# A minibinder on the strands and loops of an IrrE-like domain

The binder covers a patch of β-strands and adjoining loops on an IrrE N-terminal-like domain-containing protein from Microbacteriaceae. The strands expose aliphatic and aromatic side chains among polar ones, while the loops present arginine, threonine, histidine and aspartate.

Target sequence: MGTYDPYEHAAQLGINVVHRPIRTANGFWYPDHNLIVIRSGMRAVHDRSALAHEIGHAVLGHRDDRPKHETQADRYAALHLIDDDDVARVCAWTQDSAKIAAELGVSGKLWRVWANVRRQQGGDLDQGVA

Starting binder, a 94-residue helical protein: SLEELYSKIIELLGDPDALEESIAEYGEPDIEYLKLVLEQAEAGNLPFAYMLLFGGYGSESMKKEFEKFVKEKGIKDFRKAFDLFIEEKKKAAQ

Here is the predicted structure of the unmutated complex.
């Protein structure tokens, strides 16, 4: 798991984070209330991933849920939750995407987002992951 | 205060049992969440205020979809309307 703590980050940004047993989503950013709502009862990996995604909406100034904004928030979450050094370390012993995501402490979706972003950037780390 | 927020929400919904039923099922909401519910009730967005009370999803697109659902179905019981709406969303996601 990387060194980024989304709860510490939300606190630094002055964003209120509350948990509620919502039925249809993992989280939502309410810009007019400076409020992030996260689905309660999720495992820590999903809770962290959801909060980082909503922080992405907040930092990027998103005010709606258009697909571009969802993609940008996923990229933000993946790039903050996943440390390049941790990827190099985990990928040295496995190529199994499910094991990689588990070792990095993120959802499989965010792992794939990270990998796609690094492939597009052509970074050296993608050569070791792919 | 919590009591002040509760009283205002009950008055605007015109349904003294809705908040108690929400608390019984979904737990007592944080004060910041209650402020969100109150804002919607004050704006007259009663279907969405009920949606928030009964485990709702907060996106603008979801809000508009539910309001359209309520209008098209002619449903006056917003609690029941939201449960029906959720079941349709679940079937569509399969």
């Amino acid at each position: 798991m990387g060194t980024y703590d989304p709860y510490e980050h939300a606190a630094q940004l002055g964003i209120n984070v509350v948990h509620r047993p919502i039925r249809t989503a993992n989280g939502f950013w309410y810009p007019d209330h400076n409020l992030i709502v996260i689905r309660s009862g999720m495992r820590a990996v999903h809770d962290r991933s959801a909060l980082a995604h909503e922080i992405g909406h907040a930092v990027l100034g998103h005010r709606d849920d258009r697909p571009k904004h969802e993609t940008q928030a996923d990229r933000y979450a993946a790039l903050h939750l996943i440390d390049d050094d941790d990827v190099a370390r985990v990928c040295a012993w496995t190529q199994d995407s499910a094991k990689i995501a588990a070792e990095l402490g993120v959802s499989g979706k965010l792992w794939r987002v990270w990998a796609n972003v690094r492939r597009q950037q052509g970074g050296d780390l993608d050569q070791g992951v792919a | 205060s919590l009591e002040e927020l509760y009283s205002k929400i009950i008055e605007l919904l015109g349904d003294p049992d809705a908040l108690e039923e929400s608390i019984a099922e979904y737990g007592e909401p944080d004060i910041e969440y209650l402020k969100l519910v109150l804002e919607q009730a004050e704006a007259g967005n009663l279907p969405f205020a009920y949606m928030l009370l009964f485990g709702g999803y907060g996106s603008e697109s979801m809000k508009k979809e539910f309001e359209k659902f309520v209008k098209e179905k002619g449903i006056k019981d917003f609690r029941k309307a939201f449960d029906l709406f959720i079941e349709e969303k679940k079937k569509a996601a399969q």

Binder helix 3 lies across target Asn16, Arg20, Tyr30, His33, Leu35 and Val37. The binder's Phe54–Ser59 loop runs from target Arg23 to Phe28 and Asp65, and helix 6 meets target Arg23 and Thr24.

All structures and effects on binding are computed, not measured, and reflect how a structure prediction model judges the interface. Each round modifies the best design so far, called the reference.

## The glycine-rich loop and helix 3

Round 1 makes the loop replacement G55P, and predicted affinity falls sharply. Binder Gly55 shares a main-chain hydrogen bond with target Arg23, whereas the variant cannot be placed reliably. Proline lacks an amide hydrogen and restricts the backbone, either of which could spoil that pairing.

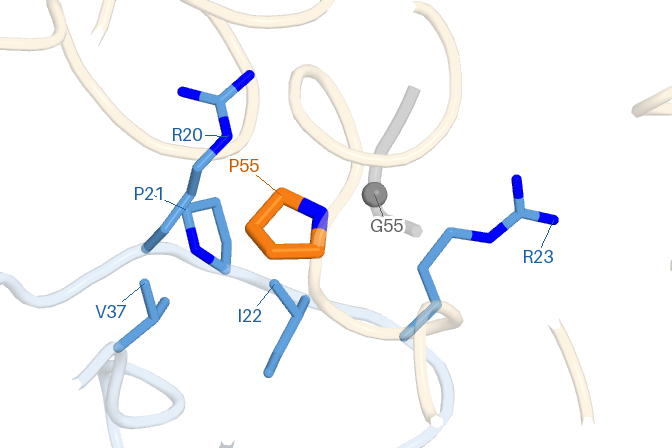
G55P overlaid on the earlier pose near target Arg20 to Arg23 and Val37, with the old side chain gray, the new one orange and target residues blue. Only one of the repeated predictions is pictured each time, with dashes for its possible hydrogen bonds; only those that persist from model to model count as bonds in the text.

Round 2 combines E32H, G56N and S59L, and the modelled interface deteriorates badly. In the reference, binder Glu32 rests against target Asn16 and Leu35, Gly56 grazes target Ile22 and Thr24, and Ser59 contacts target Phe28 and hydrogen-bonds to Asp65. Leucine cannot replace the serine hydroxyl, but without a dependable pose the blame stays unassigned.

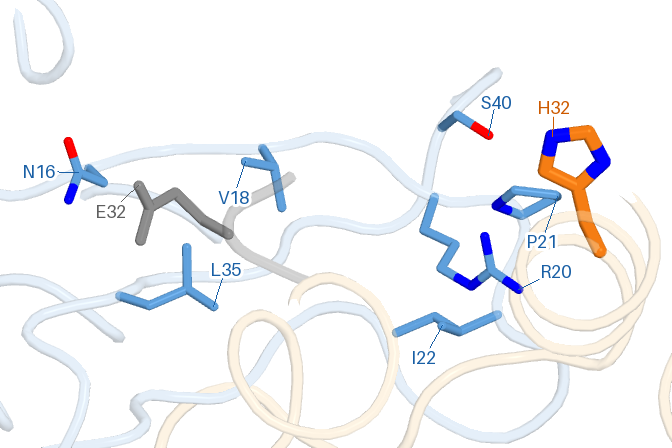
E32H superposed on the earlier pose, with target residues including Asn16, Val18 and Leu35.

With G55F and G58F in round 3, computed binding goes far down. Binder Gly55 pairs with target Arg23, and Gly58 skims target Phe28 and Tyr30. No convincing complex emerges, perhaps because the loop lies too close to the target to accommodate the rings.

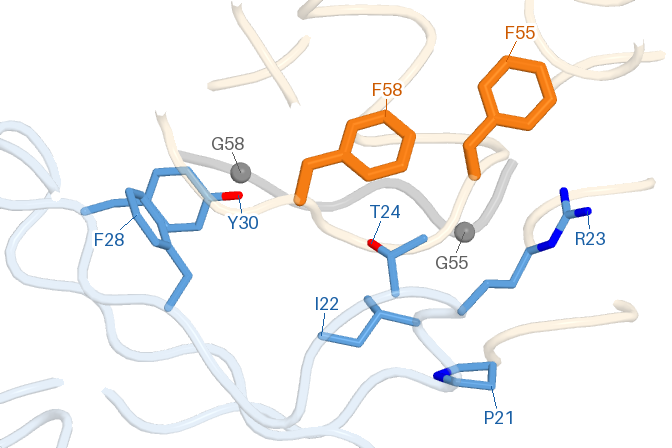
G55F and G58F overlaid on the earlier pose beside target Pro21 to Thr24, Phe28 and Tyr30.

Round 4 puts E32L into helix 3, and predicted affinity rises. The leucine touches target Asn16 and Leu35, just as the glutamate does. The likely gain is chemical: a hydrocarbon suits target Leu35 and avoids the cost of partly burying a carboxylate. This design becomes the reference.

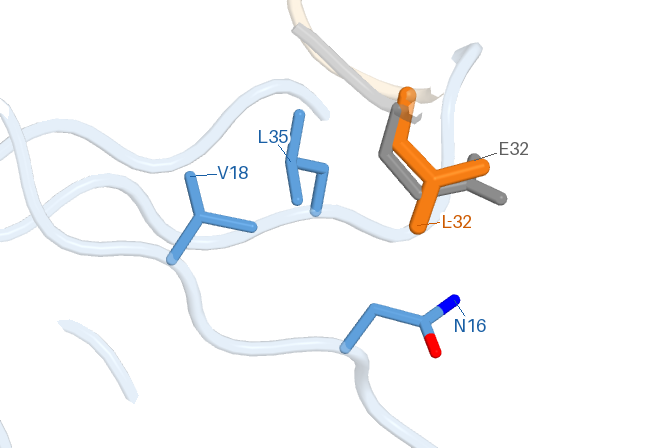
E32L against target Asn16, Val18 and Leu35.

## Around the target's Arg23

Round 5, G55P with G56I, is predicted to weaken binding greatly. Binder Ile56 contacts target Arg23 and Thr24, with a backbone hydrogen bond to the latter, and binder Pro55 and Pro29 meet target Arg20. However, target Arg23 loses its main-chain bond to position 55 and its salt bridge to binder Asp83, while binder Tyr57 leaves target Ala25 and Phe28. The new contacts apparently cannot repay those losses.

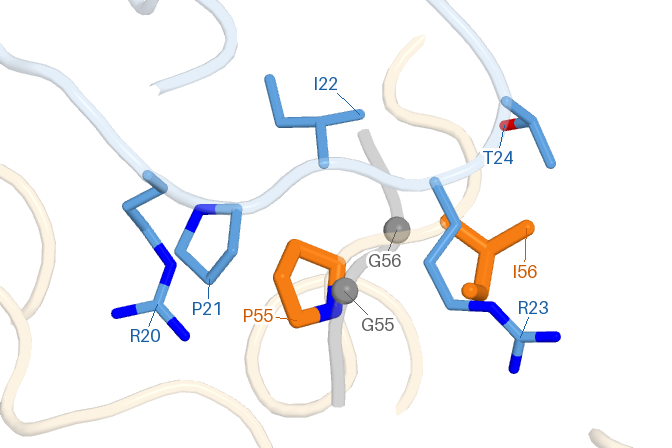
G55P and G56I alongside target Arg20 to Thr24.

Round 6 tries F82L in helix 6, and the modelled interface deteriorates markedly. Binder Phe82 lies against target Arg23, and with leucine the placement becomes uncertain. An aromatic face may support the arginine, or the binder's own helices, in a way the smaller side chain cannot.

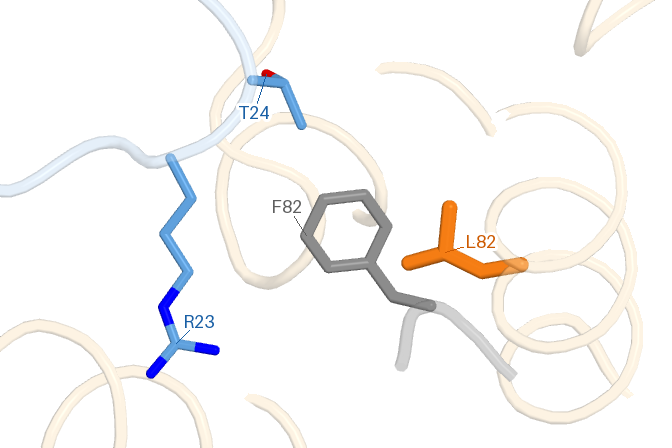
F82L near target Arg23 and Thr24.

In round 7, G55P plus the helix 5 replacement E60L is predicted to be very harmful. Binder position 60, previously without a steady partner, reaches target Tyr30 and Pro31. Yet Pro55 only brushes target Pro21 to Arg23, binder Leu32 trades target Leu35 for Val18, and binder Tyr57 again leaves target Ala25 and Phe28. The missing backbone bond to target Arg23 is a plausible cause.

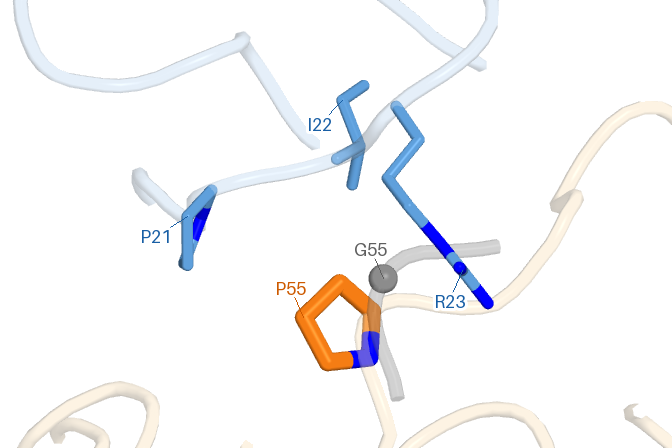
G55P beside target Pro21, Ile22 and Arg23.

## Helix 4 and the strand surface

Round 8 introduces L52E in helix 4, and computed binding goes down steeply. Binder Leu52 makes only glancing contact with target Arg20 and Tyr30, so direct contacts hardly explain why the variant has no reliable pose. A charge here may disturb the packing that supports the following loop.

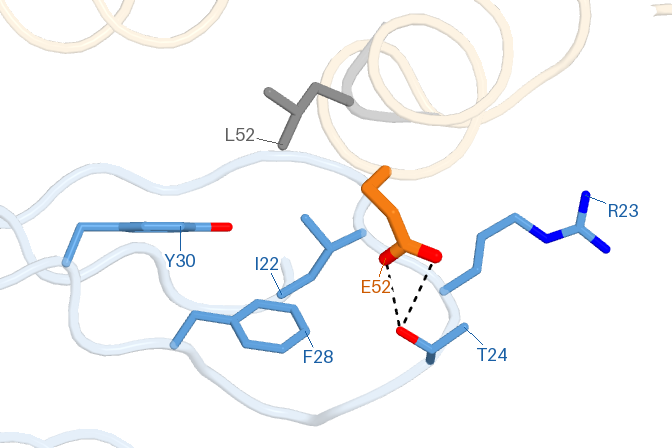
L52E with target Ile22 to Thr24, Phe28 and Tyr30.

Round 9 brings together L36I, G55D and F82L, and predicted affinity falls a long way. These alter the binder's contact with target Tyr30 and His33 at position 36, and with target Arg23 at the other two. The complex is poorly defined. F82L is already unfavorable alone, so little can be concluded about the isoleucine or aspartate.

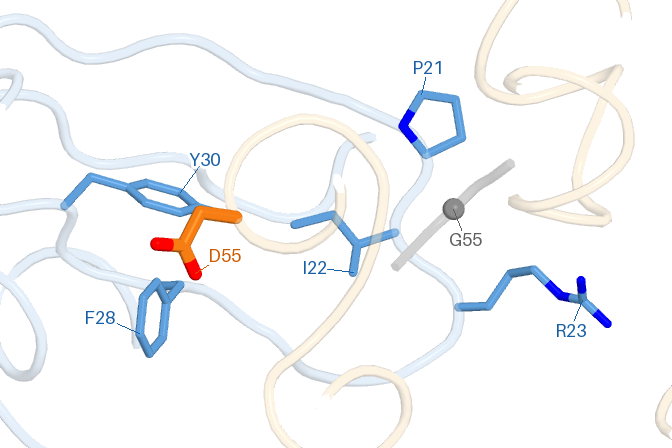
G55D superposed on the earlier pose near target Pro21 to Arg23, Phe28 and Tyr30.

D30I and D83Y, in round 10, are predicted to weaken binding severely. In the reference, binder Asp30 sits in a loop against target Val18, and binder Asp83 forms the salt bridge to target Arg23. Removing that charge pair is an obvious suspect, though the variant has no trustworthy placement and neither replacement is isolated.

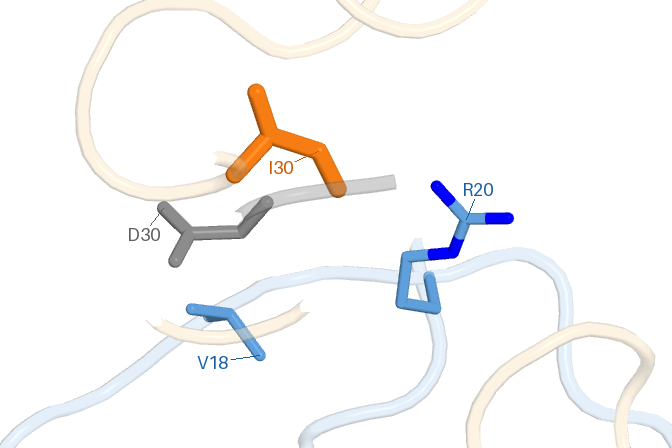
D30I near target Val18 and Arg20.

## From the loop into helix 5

Round 11 pairs L53M with G58A, and the modelled interface improves. The contacts do not show why: binder position 53, in helix 4, still grazes target Arg20, and position 58 keeps the backbone hydrogen bond to target Tyr30 present in the reference. Alanine might steady the loop while adding little bulk. Both replacements join Leu32 in the new reference.

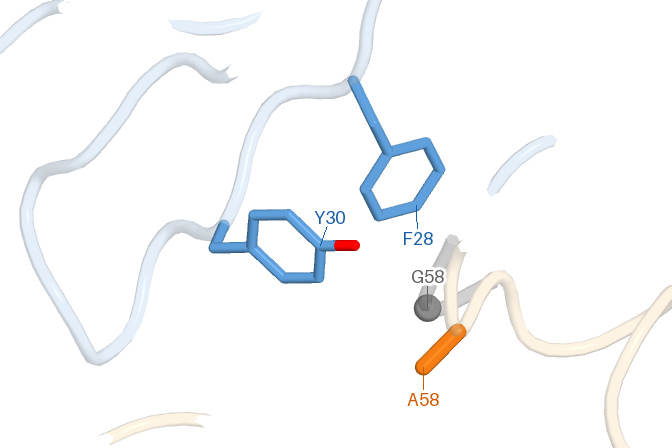
G58A next to target Phe28 and Tyr30.

Round 12 applies L36V, G55P and E60L, and computed binding goes down heavily. The binder shifts, and its Leu60 settles against target Pro31 and Asp64. Binder Val36 keeps target Leu35 but loses Tyr30 and His33, and the backbone bonds from binder positions 54 and 55 to target Arg23 disappear. Given round 1, proline is the likeliest cause.

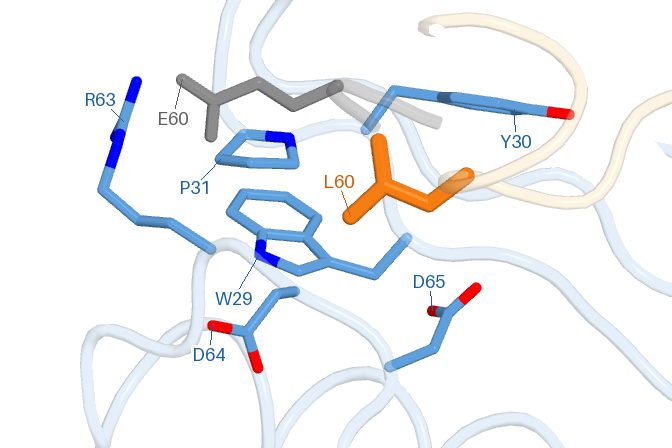
E60L, with the old binder laid onto the new pose, near target Trp29 to Pro31 and Arg63 to Asp65.

In round 13, G56I with E60L is predicted to be strongly harmful. In the reference, binder Gly56 lightly touches target Ile22 and Thr24, as Glu60 does target Asp64 and Asp65. The variant finds no reliable placement, possibly because a β-branched residue is too bulky or stiff for this loop.

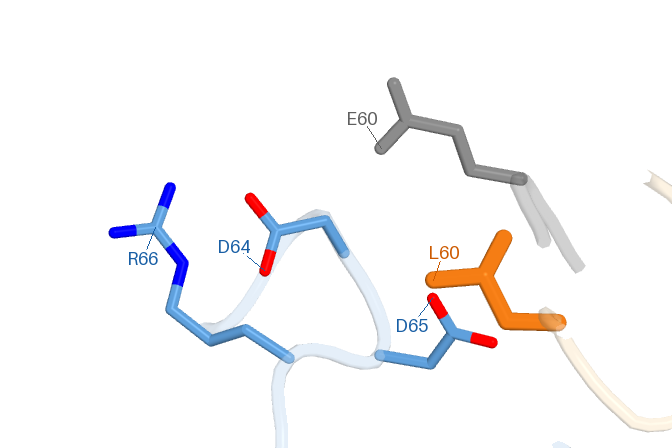
E60L overlaid on the earlier pose beside target Asp64, Asp65 and Arg66.

Round 14 makes the single replacement A58G, and predicted affinity falls sharply. The backbone bond to target Tyr30 survives, while binder Leu36 loses target Leu35 and binder Phe82 gains contact with target Arg23. These modest changes scarcely explain the drop. Still, with Met53 held constant, the result suggests that alanine contributes to the gain in round 11.

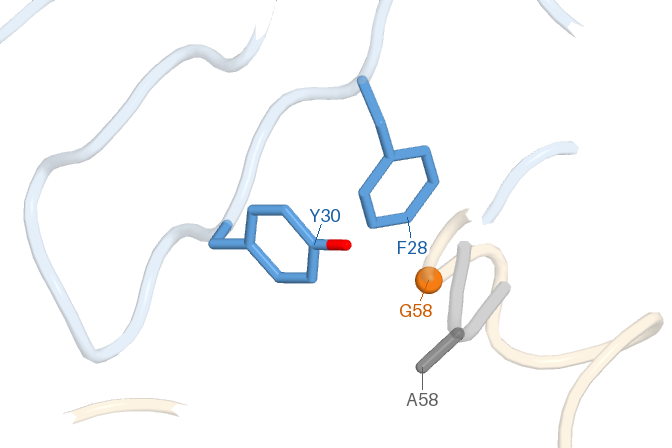
A58G beside target Phe28 and Tyr30.

Round 15 tests E60L alone, and it is predicted to be harmless, leaving computed binding about level. The leucine makes fuller contact with target Asp64 than the glutamate does, but an acidic partner presumably offers it little. The reference stays, and the loss in round 13 now points toward G56I.

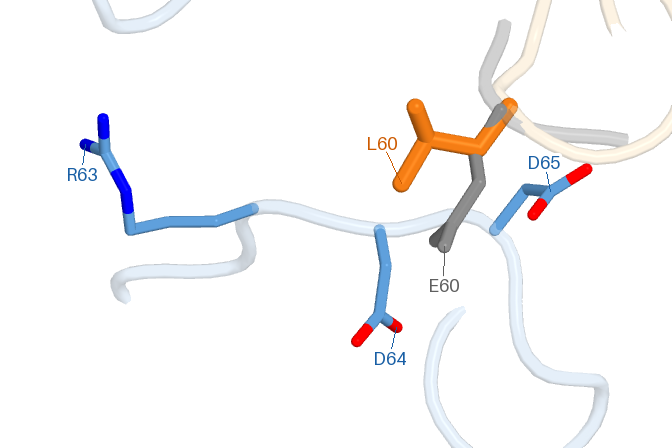
E60L near target Arg63, Asp64 and Asp65.

Round 16 combines L36V, A58G and M62E, and computed binding goes up. Binder Val36 retains target Tyr30 and His33 but gives up Leu35. In helix 5, Glu62 hydrogen-bonds to target Thr24, where methionine has no steady contact. Binder Gly58 merely skims target Phe28, and the backbone bond to target Tyr30 passes to binder Tyr57, which also reaches target Ile22. Binder Ser61 adds a backbone bond to target Asp65, while binder Phe54 loses its bond to target Arg23.

This rearrangement may explain why glycine at 58 is acceptable here despite round 14, but no single replacement can take the credit. All three are kept.

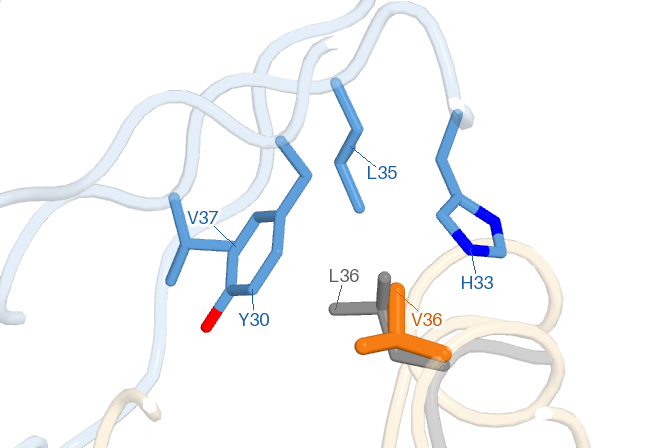
L36V among target Tyr30, His33, Leu35 and Val37.

## The whole interface

The round 16 design is the best overall, with a confidently modelled interface and predicted binding far better than at the start. It carries E32L, L36V, L53M and M62E, with position 58 back to glycine.

Final sequence: SLEELYSKIIELLGDPDALEESIAEYGEPDILYLKVVLEQAEAGNLPFAYMLMFGGYGSESEKKEFEKFVKEKGIKDFRKAFDLFIEEKKKAAQ

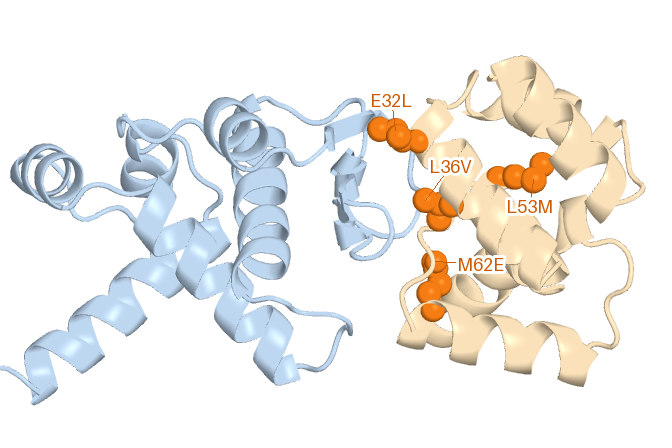
The final complex, with the target pale blue, the binder pale orange and side chains that differ from the start as orange spheres.

The predictions favor a binder that surrounds target Arg23, using the Gly55 backbone, a hydrogen bond from Tyr26 and a carboxylate at 83. Nearby, they prefer phenylalanine to leucine at binder position 82, which finishes against target Thr24 alongside binder Ile86. Over the strands, they favor leucine at binder position 32, with Tyr33 retained and leucine or, in context, valine at 36. The best model also lays binder Tyr57 across target Ile22, Thr24, Ala25 and Phe28. Its hydrogen-bonding side chains include Glu39 for target His33, Ser59 and Ser61 for target Asp65, and Glu62 for target Thr24, though none is tested alone.

In the binder's loop, the predictions favor small residues: glycine at 55 and 56, and alanine or glycine at 58 depending on the surrounding sequence. They argue against proline at 55, glutamate at 52 and, from combined replacements only, bulky loop residues or loss of Asp83. In these models, new peripheral contacts do not make up for breaking the pairing between binder Gly55 and target Arg23.